This tutorial follows an antibody Fv, made of a heavy-chain variable domain (HC) and a light-chain variable domain (LC), as mutations are introduced against the ribonuclease P protein component from a member of the Patescibacteria group. In bacteria this small protein helps the enzyme's RNA subunit trim precursor tRNAs. Both the structures and the binding outcomes described here are computed by structure prediction, not measured in an experiment.

Target sequence: MLPRHHRLPLRFFRHQLQKSGRSISTLDLTLYYGSRESPESPSRLAIIISKKLIPSAVKRNLFRRQLQHHLHSLLPTIPVGYDFLILPKPSSLHLNFDQQRESLEKLFSKINTD

Starting antibody, HC then LC: VH: EVQLVESGGGLVQPGGSLRLSCAASGFTLSDYAMHWVRQAPGKGLEWVGWINSYLGLTDYADSVKGRFTISADTSKNTAYLQMNSLRAEDTAVYYCARGHGDNYYWGQGTLVTVSS VL: DIQMTQSPSSLSASVGDRVTITCRASQDIDDGLAWYQQKPGKAPKLLIYSADKLRSGVPSRFSGSGSGTDFTLTISSLQPEDFATYYCQQLFSTSQTFGQGTKVEIK

Residues are numbered sequentially along each chain. In the starting model, the antibody sits over two target helices and the loops beside them. CDR-H2 does much of the work. HC Trp50 lies against target Leu93 and His94, and the side chain of HC Asn52 hydrogen-bonds to the backbone of Leu93. HC Leu55 rests on Leu62 and Phe63, HC Leu57 on Leu93, and HC Tyr54 on Gln66, while the backbone of HC Gly56 hydrogen-bonds to Lys59. From CDR-H1, HC Tyr32 meets target Asn96 and HC Ala33 meets His94. In CDR-H3, HC His100 covers His94 and Leu95, and its backbone bonds to Gln99. The light chain adds a salt bridge from LC Asp31 to target Lys106, and contacts from LC Phe92 to Leu27 and Lys89, LC Thr94 to Pro90, and LC Gln96 to His94. This antibody is the first parent sequence. Each variant is compared with the current parent and replaces it only if it is predicted to be better.

The first variant carries two neighboring CDR-H2 mutations, HC glycine 56 to aspartate and HC leucine 57 to tryptophan. In the parent, Gly56 offers a backbone hydrogen bond to target Lys59, and Leu57 nestles against Leu93. The pair is predicted to impair binding, so the parent sequence stays. The model no longer places either residue reliably against the target. One possible reason is that tryptophan is too bulky for the space leucine fills, but the two effects cannot be separated here.

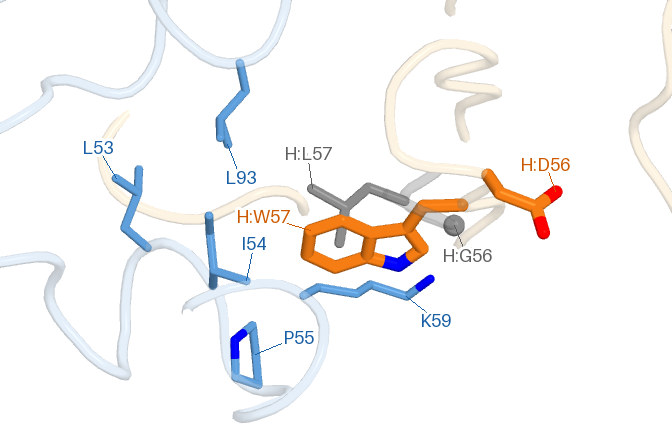
HC leucine 57 to tryptophan and HC glycine 56 to aspartate near target Leu53, Ile54, Pro55, Lys59 and Leu93, with the old side chains in gray, the new ones in orange and the target's residues in blue. The close-ups each come from a single predicted structure, whose polar contacts are dashed; only those that persist from model to model count as bonds in the text.

The next variant combines HC histidine 100 to proline in CDR-H3 with LC leucine 91 to arginine and LC threonine 94 to isoleucine in CDR-L3. His100 touches target His94 and Leu95 and bonds to Gln99 through its backbone; LC Leu91 only grazes Leu27 and Ser91; LC Thr94 sits on Pro90. Together these mutations are expected to enhance affinity, and the variant becomes the new parent sequence. Pro100 keeps the earlier contacts and adds one with Gln99, while Arg91 changes little. Ile94 reaches Leu93 as well as Pro90, and its backbone bonds to His94. Elsewhere, HC Leu57 now meets Ile54, and the side chain of LC Asp30 bonds to the backbone of Leu27. Isoleucine's larger greasy surface may contribute, though the variant does not isolate any one mutation.

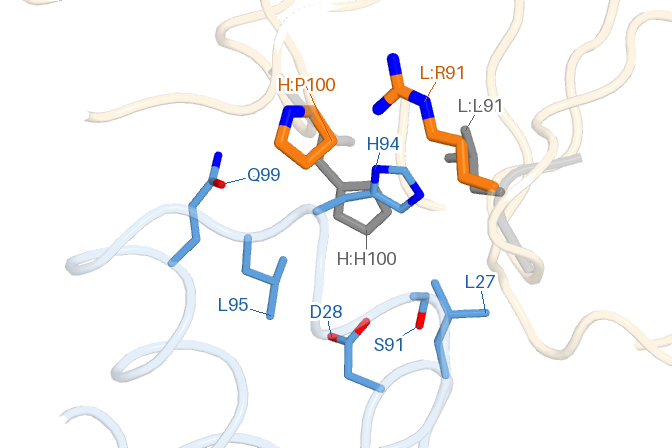
HC histidine 100 to proline and LC leucine 91 to arginine near target Leu27, Asp28, Ser91, His94, Leu95 and Gln99.

A single CDR-L3 mutation follows: LC phenylalanine 92 to valine. The phenylalanine lies against target Leu27. This change is disfavored by the calculation, and the parent sequence is kept. Val92 has only glancing contact with Leu27, Pro90 and Ser91, and the hydrogen bonds from LC Asp30 to Leu27 and from LC Ile94 to His94 disappear. Valine is probably too short to cover Leu27 well.

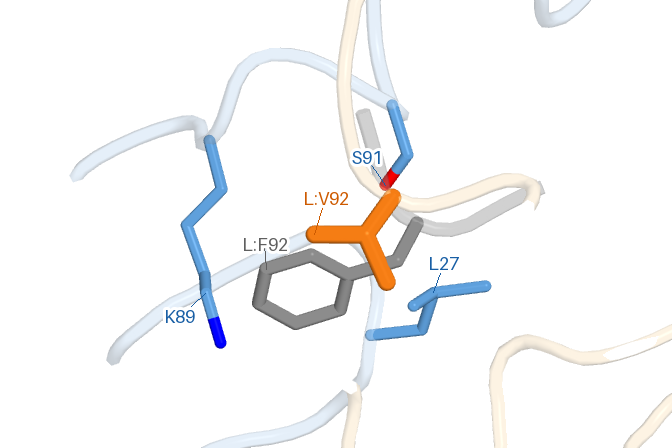
LC phenylalanine 92 to valine near target Leu27, Lys89 and Ser91.

Two CDR-H2 mutations come next, HC tryptophan 50 to histidine and HC glycine 56 to tyrosine. Trp50 spans target Leu93 and His94; Gly56 provides its backbone bond to Lys59. The variant is predicted to destabilize the complex, so neither mutation is carried forward. Tyr56 keeps the backbone bond and even gains contact with Leu62, but His50 touches only His94. The smaller, more polar ring gives up the contact with Leu93, which is a plausible cause, though the tyrosine could also contribute.

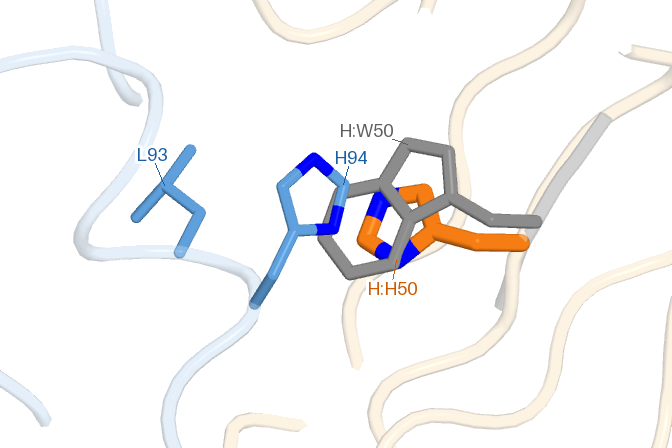
HC tryptophan 50 to histidine near target Leu93 and His94.

HC leucine 57 to tyrosine is a single mutation in CDR-H2, at a residue that contacts target Ile54 and Leu93 in the parent. The predicted effect is strongly negative, and the parent sequence remains. Tyr57 has no reliable placement in the model. A large ring with a polar hydroxyl seems a poor substitute for leucine's compact, greasy side chain.

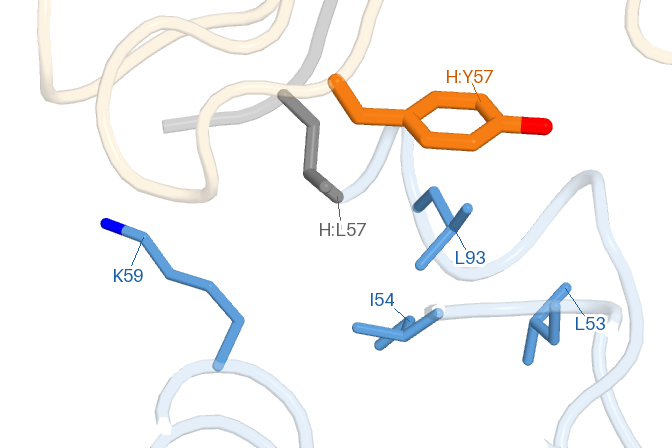
HC leucine 57 to tyrosine near target Leu53, Ile54, Lys59 and Leu93.

In CDR-H1, HC tyrosine 32 to aspartate replaces a ring that rests on target Asn96. The mutation is favored by the calculation and enters the parent sequence. Asp32 forms a hydrogen bond with Asn96 in place of the tyrosine's looser contact. A small, charged side chain likely suits this polar neighbor better than a broad aromatic one.

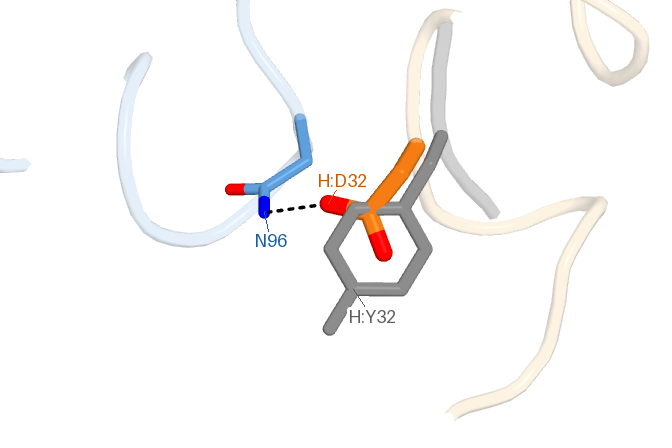
HC tyrosine 32 to aspartate near target Asn96.

Position 56 in CDR-H2 now changes alone, HC glycine 56 to glutamate. The glycine's contribution is its backbone hydrogen bond to target Lys59. The predicted effect is neutral, so the parent sequence keeps glycine. The backbone bond survives, and no new contact appears. Although glutamate and Lys59 carry opposite charges, the model shows no salt bridge between them, which fits the lack of benefit.

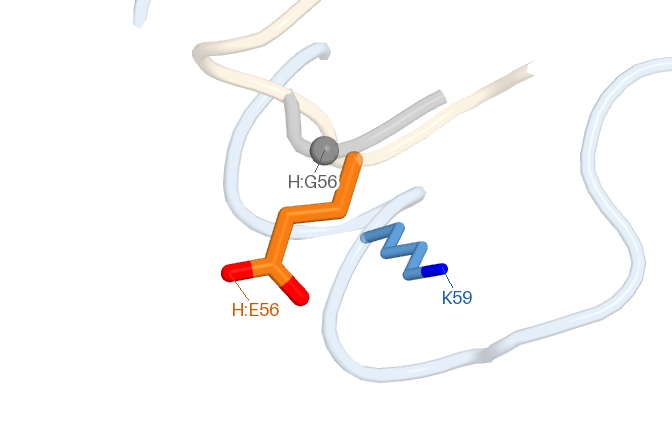
HC glycine 56 to glutamate near target Lys59.

A broader variant has four mutations: HC leucine 55 to tryptophan in CDR-H2, HC glycine 99 to serine in CDR-H3, LC aspartate 30 to glycine in CDR-L1 and LC phenylalanine 92 to leucine in CDR-L3. Leu55 covers target Leu62 and Phe63, Gly99 lightly meets His94 and Gln99, the side chain of Asp30 bonds to the backbone of Leu27, and Phe92 lies on Leu27. The combination is expected to reduce affinity by a large margin, and the parent sequence stands. None of the four new residues is placed dependably. The result cannot be assigned to any one of them, although tryptophan adds considerable bulk and glycine removes a side chain that was bonding.

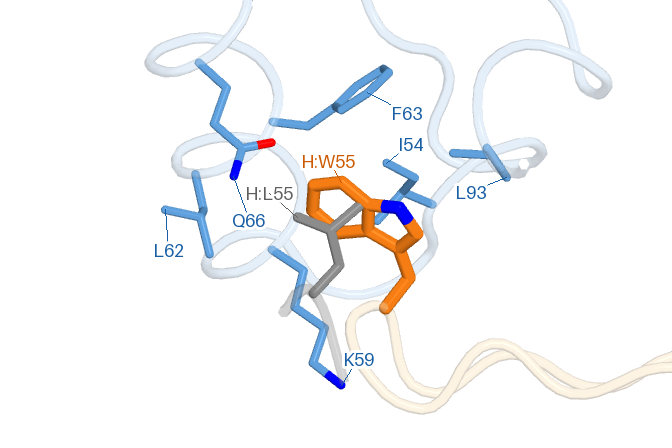
HC leucine 55 to tryptophan near target Ile54, Lys59, Leu62, Phe63, Gln66 and Leu93.

HC leucine 57 to glutamine returns to the CDR-H2 residue resting on target Leu93. Glutamine is close to leucine in size but polar. The mutation is predicted to impair binding severely, and leucine stays in the parent sequence. Gln57 makes only slight contact with Leu53, Ile54, Lys59 and Leu93. A polar side chain likely gains little beside these mostly greasy neighbors.

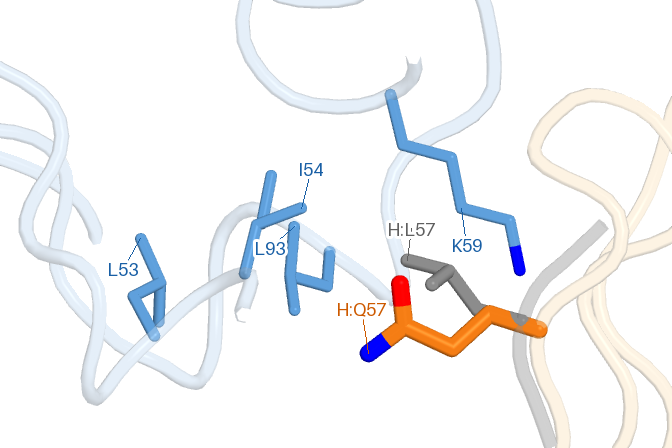
HC leucine 57 to glutamine near target Leu53, Ile54, Lys59 and Leu93.

In CDR-L3, LC phenylalanine 92 to lysine replaces the ring lying on target Leu27 with a long, charged chain. The variant is predicted to improve binding and becomes the new parent sequence. Lys92 still covers Leu27. The greasy stretch of lysine's chain may preserve that contact while its charged end stays in water, but the contact list alone does not explain the gain.

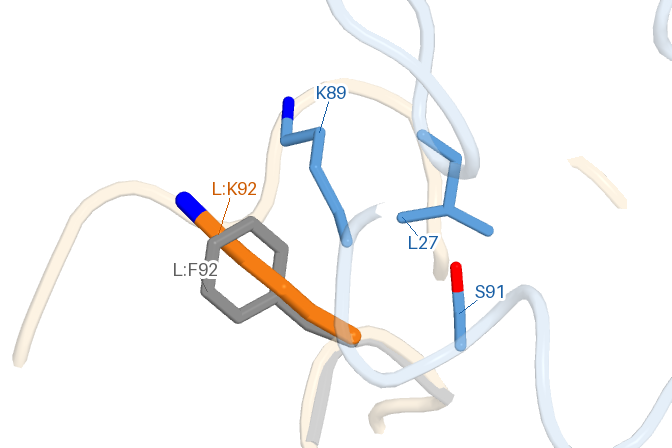
LC phenylalanine 92 to lysine near target Leu27, Lys89 and Ser91.

HC leucine 55 to phenylalanine alters the CDR-H2 residue that sits on target Leu62 and Phe63. The calculation disfavors it, and the parent sequence is unchanged. Phe55 actually gains contacts: it keeps Leu62 and Phe63, adds Gln66, and forms a backbone hydrogen bond to Lys59. More contact does not bring a better prediction here; perhaps the larger ring fits at some cost that the contacts do not reveal.

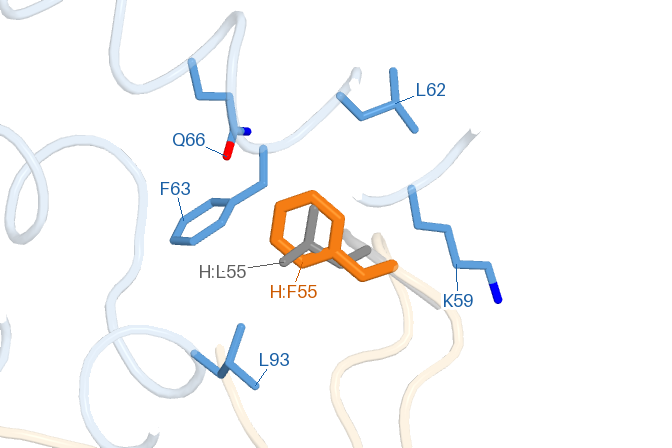
HC leucine 55 to phenylalanine near target Lys59, Leu62, Phe63, Gln66 and Leu93.

LC isoleucine 94 to threonine restores the original CDR-L3 residue. The isoleucine lies over target Pro90 and Leu93. The reversal is predicted to destabilize the complex, and isoleucine is retained in the parent sequence. Thr94 only lightly meets Pro90 and His94 and loses Leu93, although HC Leu57 picks up Ile54. The smaller, more polar threonine probably covers this greasy patch less well.

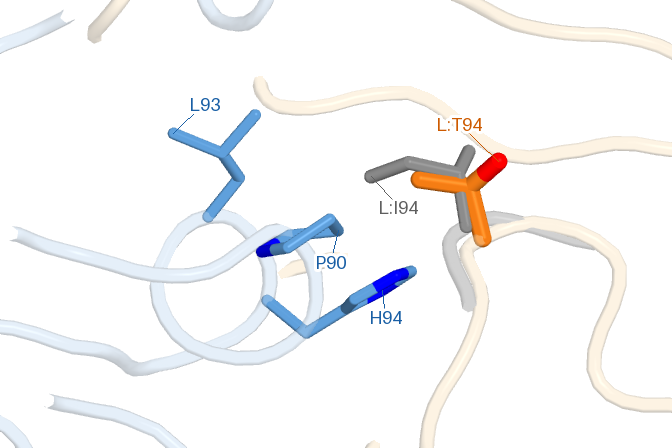
LC isoleucine 94 to threonine near target Pro90, Leu93 and His94.

LC arginine 91 to leucine also restores a starting CDR-L3 residue. In the parent, the arginine has only light contact with target Leu27 and Ser91. The predicted effect is essentially nil, and the parent sequence keeps arginine. Leu91 grazes the same two residues, while LC Ile94 adds contact with His94. With so little contact either way, the side chain's charge seems to matter little in this context.

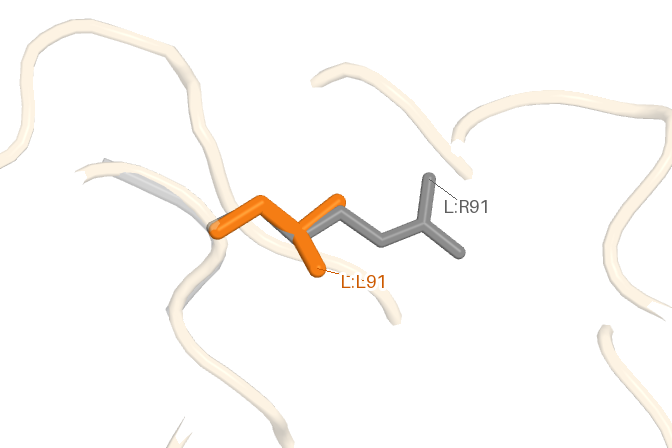
LC arginine 91 to leucine, with no target residue close enough to be drawn.

HC proline 100 to tyrosine places a large aromatic ring in CDR-H3, where the proline meets target His94 and Leu95 and bonds to Gln99 through its backbone. This variant is expected to reduce affinity, so proline remains in the parent sequence. Tyr100 makes the same listed contacts, which therefore do not explain the loss. Proline's rigidity may help hold the loop in shape, but that is only a suggestion.

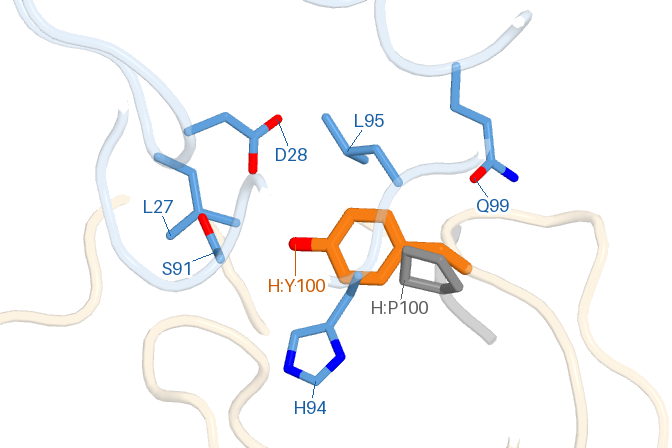
HC proline 100 to tyrosine near target Leu27, Asp28, Ser91, His94, Leu95 and Gln99.

The following variant joins HC aspartate 102 to lysine in CDR-H3 with LC lysine 92 to histidine in CDR-L3. Asp102 has no steady contact with the target, while Lys92 covers Leu27. The predicted effect of the pair is negative, and neither mutation is kept. Lys102 remains without steady contact, His92 still touches Leu27, and HC Leu57 gains Ile54. Nothing in these contacts accounts for the result, nor does the variant show which mutation matters more.

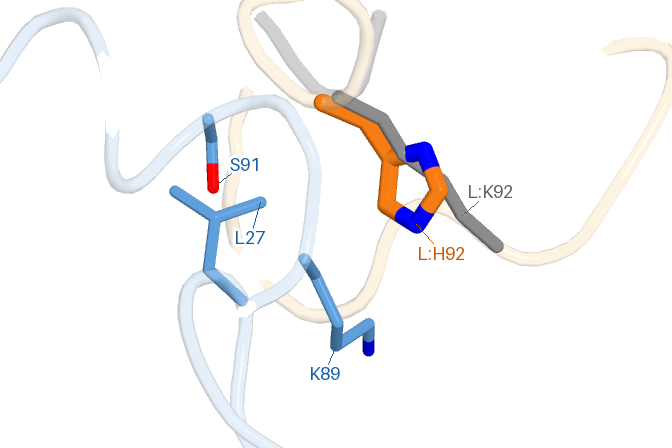
LC lysine 92 to histidine near target Leu27, Lys89 and Ser91.

Two light-chain mutations come together next, LC arginine 55 to lysine in CDR-L2 and LC glutamine 96 to leucine in CDR-L3. Arg55 makes no steady contact with the target; Gln96 lies against His94. The pair is predicted to stabilize the complex, and it is carried into the parent sequence. Lys55 remains without steady contact, and Leu96 touches His94 only lightly. The gains lie elsewhere: HC Leu57 meets Ile54, and LC Arg91 now covers Leu27 and forms a salt bridge with Asp28. That pairing of opposite charges may help, though its link to either mutation is unclear.

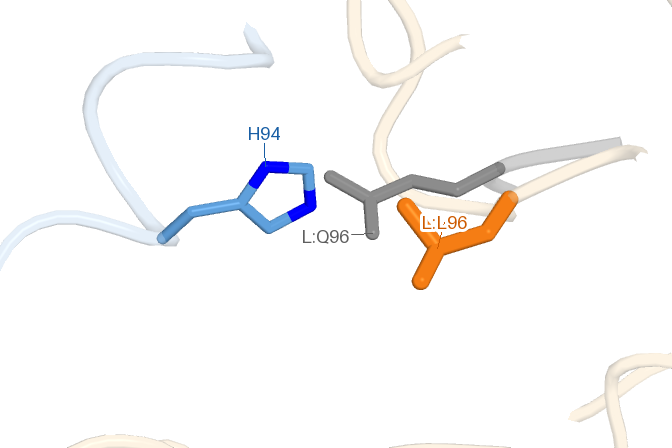
LC glutamine 96 to leucine near target His94.

The next variant contains four mutations: HC leucine 29 to isoleucine in CDR-H1, HC serine 53 to alanine in CDR-H2, HC asparagine 103 to leucine in CDR-H3 and LC aspartate 30 to isoleucine in CDR-L1. Leu29 and Ser53 make no steady contact, Asn103 lightly meets target Asn96 and Gln99, and Asp30 lies against Leu27. As a group they are favored by the calculation, and all four join the parent sequence. Ile30 keeps the contact with Leu27, which may suit a greasy side chain. HC Leu103 loses its light contacts, while HC His35 gains His94. Two hydrogen bonds also vanish, from the backbone of HC Pro100 to Gln99 and from LC Arg91 to the backbone of Ser91. The contacts give no clear account of the net gain, and no single mutation can claim it.

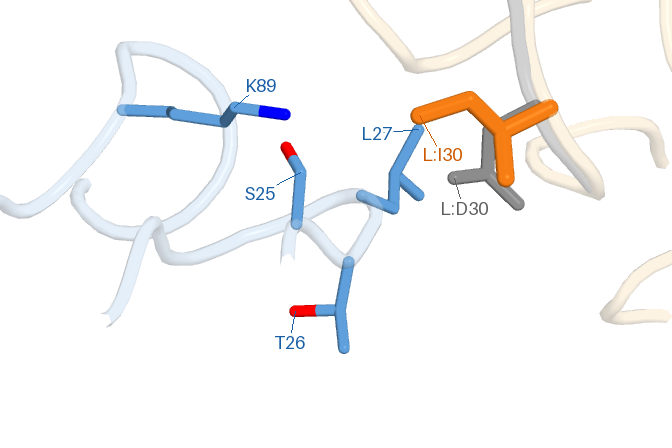
LC aspartate 30 to isoleucine near target Ser25, Thr26, Leu27 and Lys89.

This last parent sequence is the best design overall, and it is predicted to bind far better than the starting antibody. Its modelled interface is confident, but whether it binds in reality is unknown.

Final antibody, HC then LC: VH: EVQLVESGGGLVQPGGSLRLSCAASGFTISDDAMHWVRQAPGKGLEWVGWINAYLGLTDYADSVKGRFTISADTSKNTAYLQMNSLRAEDTAVYYCARGPGDLYYWGQGTLVTVSS VL: DIQMTQSPSSLSASVGDRVTITCRASQDIIDGLAWYQQKPGKAPKLLIYSADKLKSGVPSRFSGSGSGTDFTLTISSLQPEDFATYYCQQRKSISLTFGQGTKVEIK

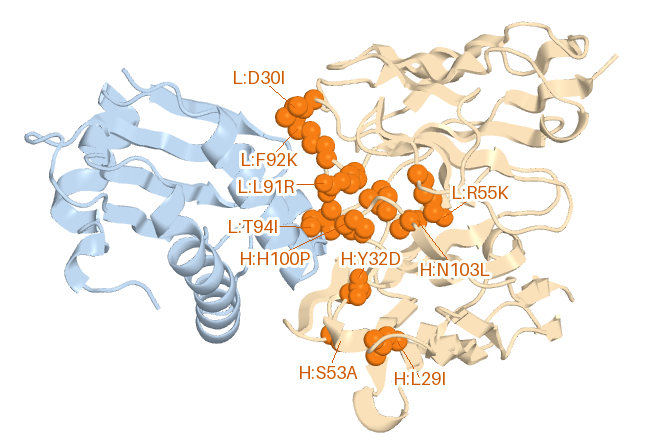
The whole final complex, with the target in pale blue, the binder in pale orange, and the side chains that differ from the start shown as orange spheres.

What do the predictions favor against this target? The clearest preference is for a leucine at HC 57, beside target Ile54 and Leu93. Glutamine and tyrosine are each strongly disfavored there, and tryptophan fares poorly alongside a second mutation, so both polarity and aromatic bulk are best avoided. Leucine also suits HC 55, over Leu62 and Phe63: phenylalanine is worse despite its extra contacts, and tryptophan appears only in a poor combination. At HC 50, tryptophan spans Leu93 and His94; histidine looks unfavorable, though it was paired with another mutation.

Backbone contacts need a different approach. HC Gly56 bonds to Lys59 through its backbone, and glutamate's added charge brings no predicted benefit. HC Asn52, unchanged throughout, uses its side chain to bond to the backbone of Leu93 and is worth keeping. Near Asn96, the predictions favor a small, hydrogen-bonding aspartate at HC 32 over tyrosine. At HC 100, proline is preferred to tyrosine, while its advantage over histidine rests on a combined variant.

On the light chain, isoleucine at position 94 is favored over threonine for covering Pro90 and Leu93. Position 92 needs enough reach to cover Leu27: lysine is preferred to phenylalanine, and valine falls short. Isoleucine at position 30 also covers Leu27, but its benefit is not isolated. LC Asp31 keeps its salt bridge with Lys106 throughout the final model. Arg91 pairs with Asp28 there, yet it showed no advantage over leucine in an earlier context, so its value remains uncertain.

The broader lesson is to match greasy patches with side chains of the right size, to place charge where a partner can meet it, and not to treat a longer list of contacts as proof of a better predicted binder.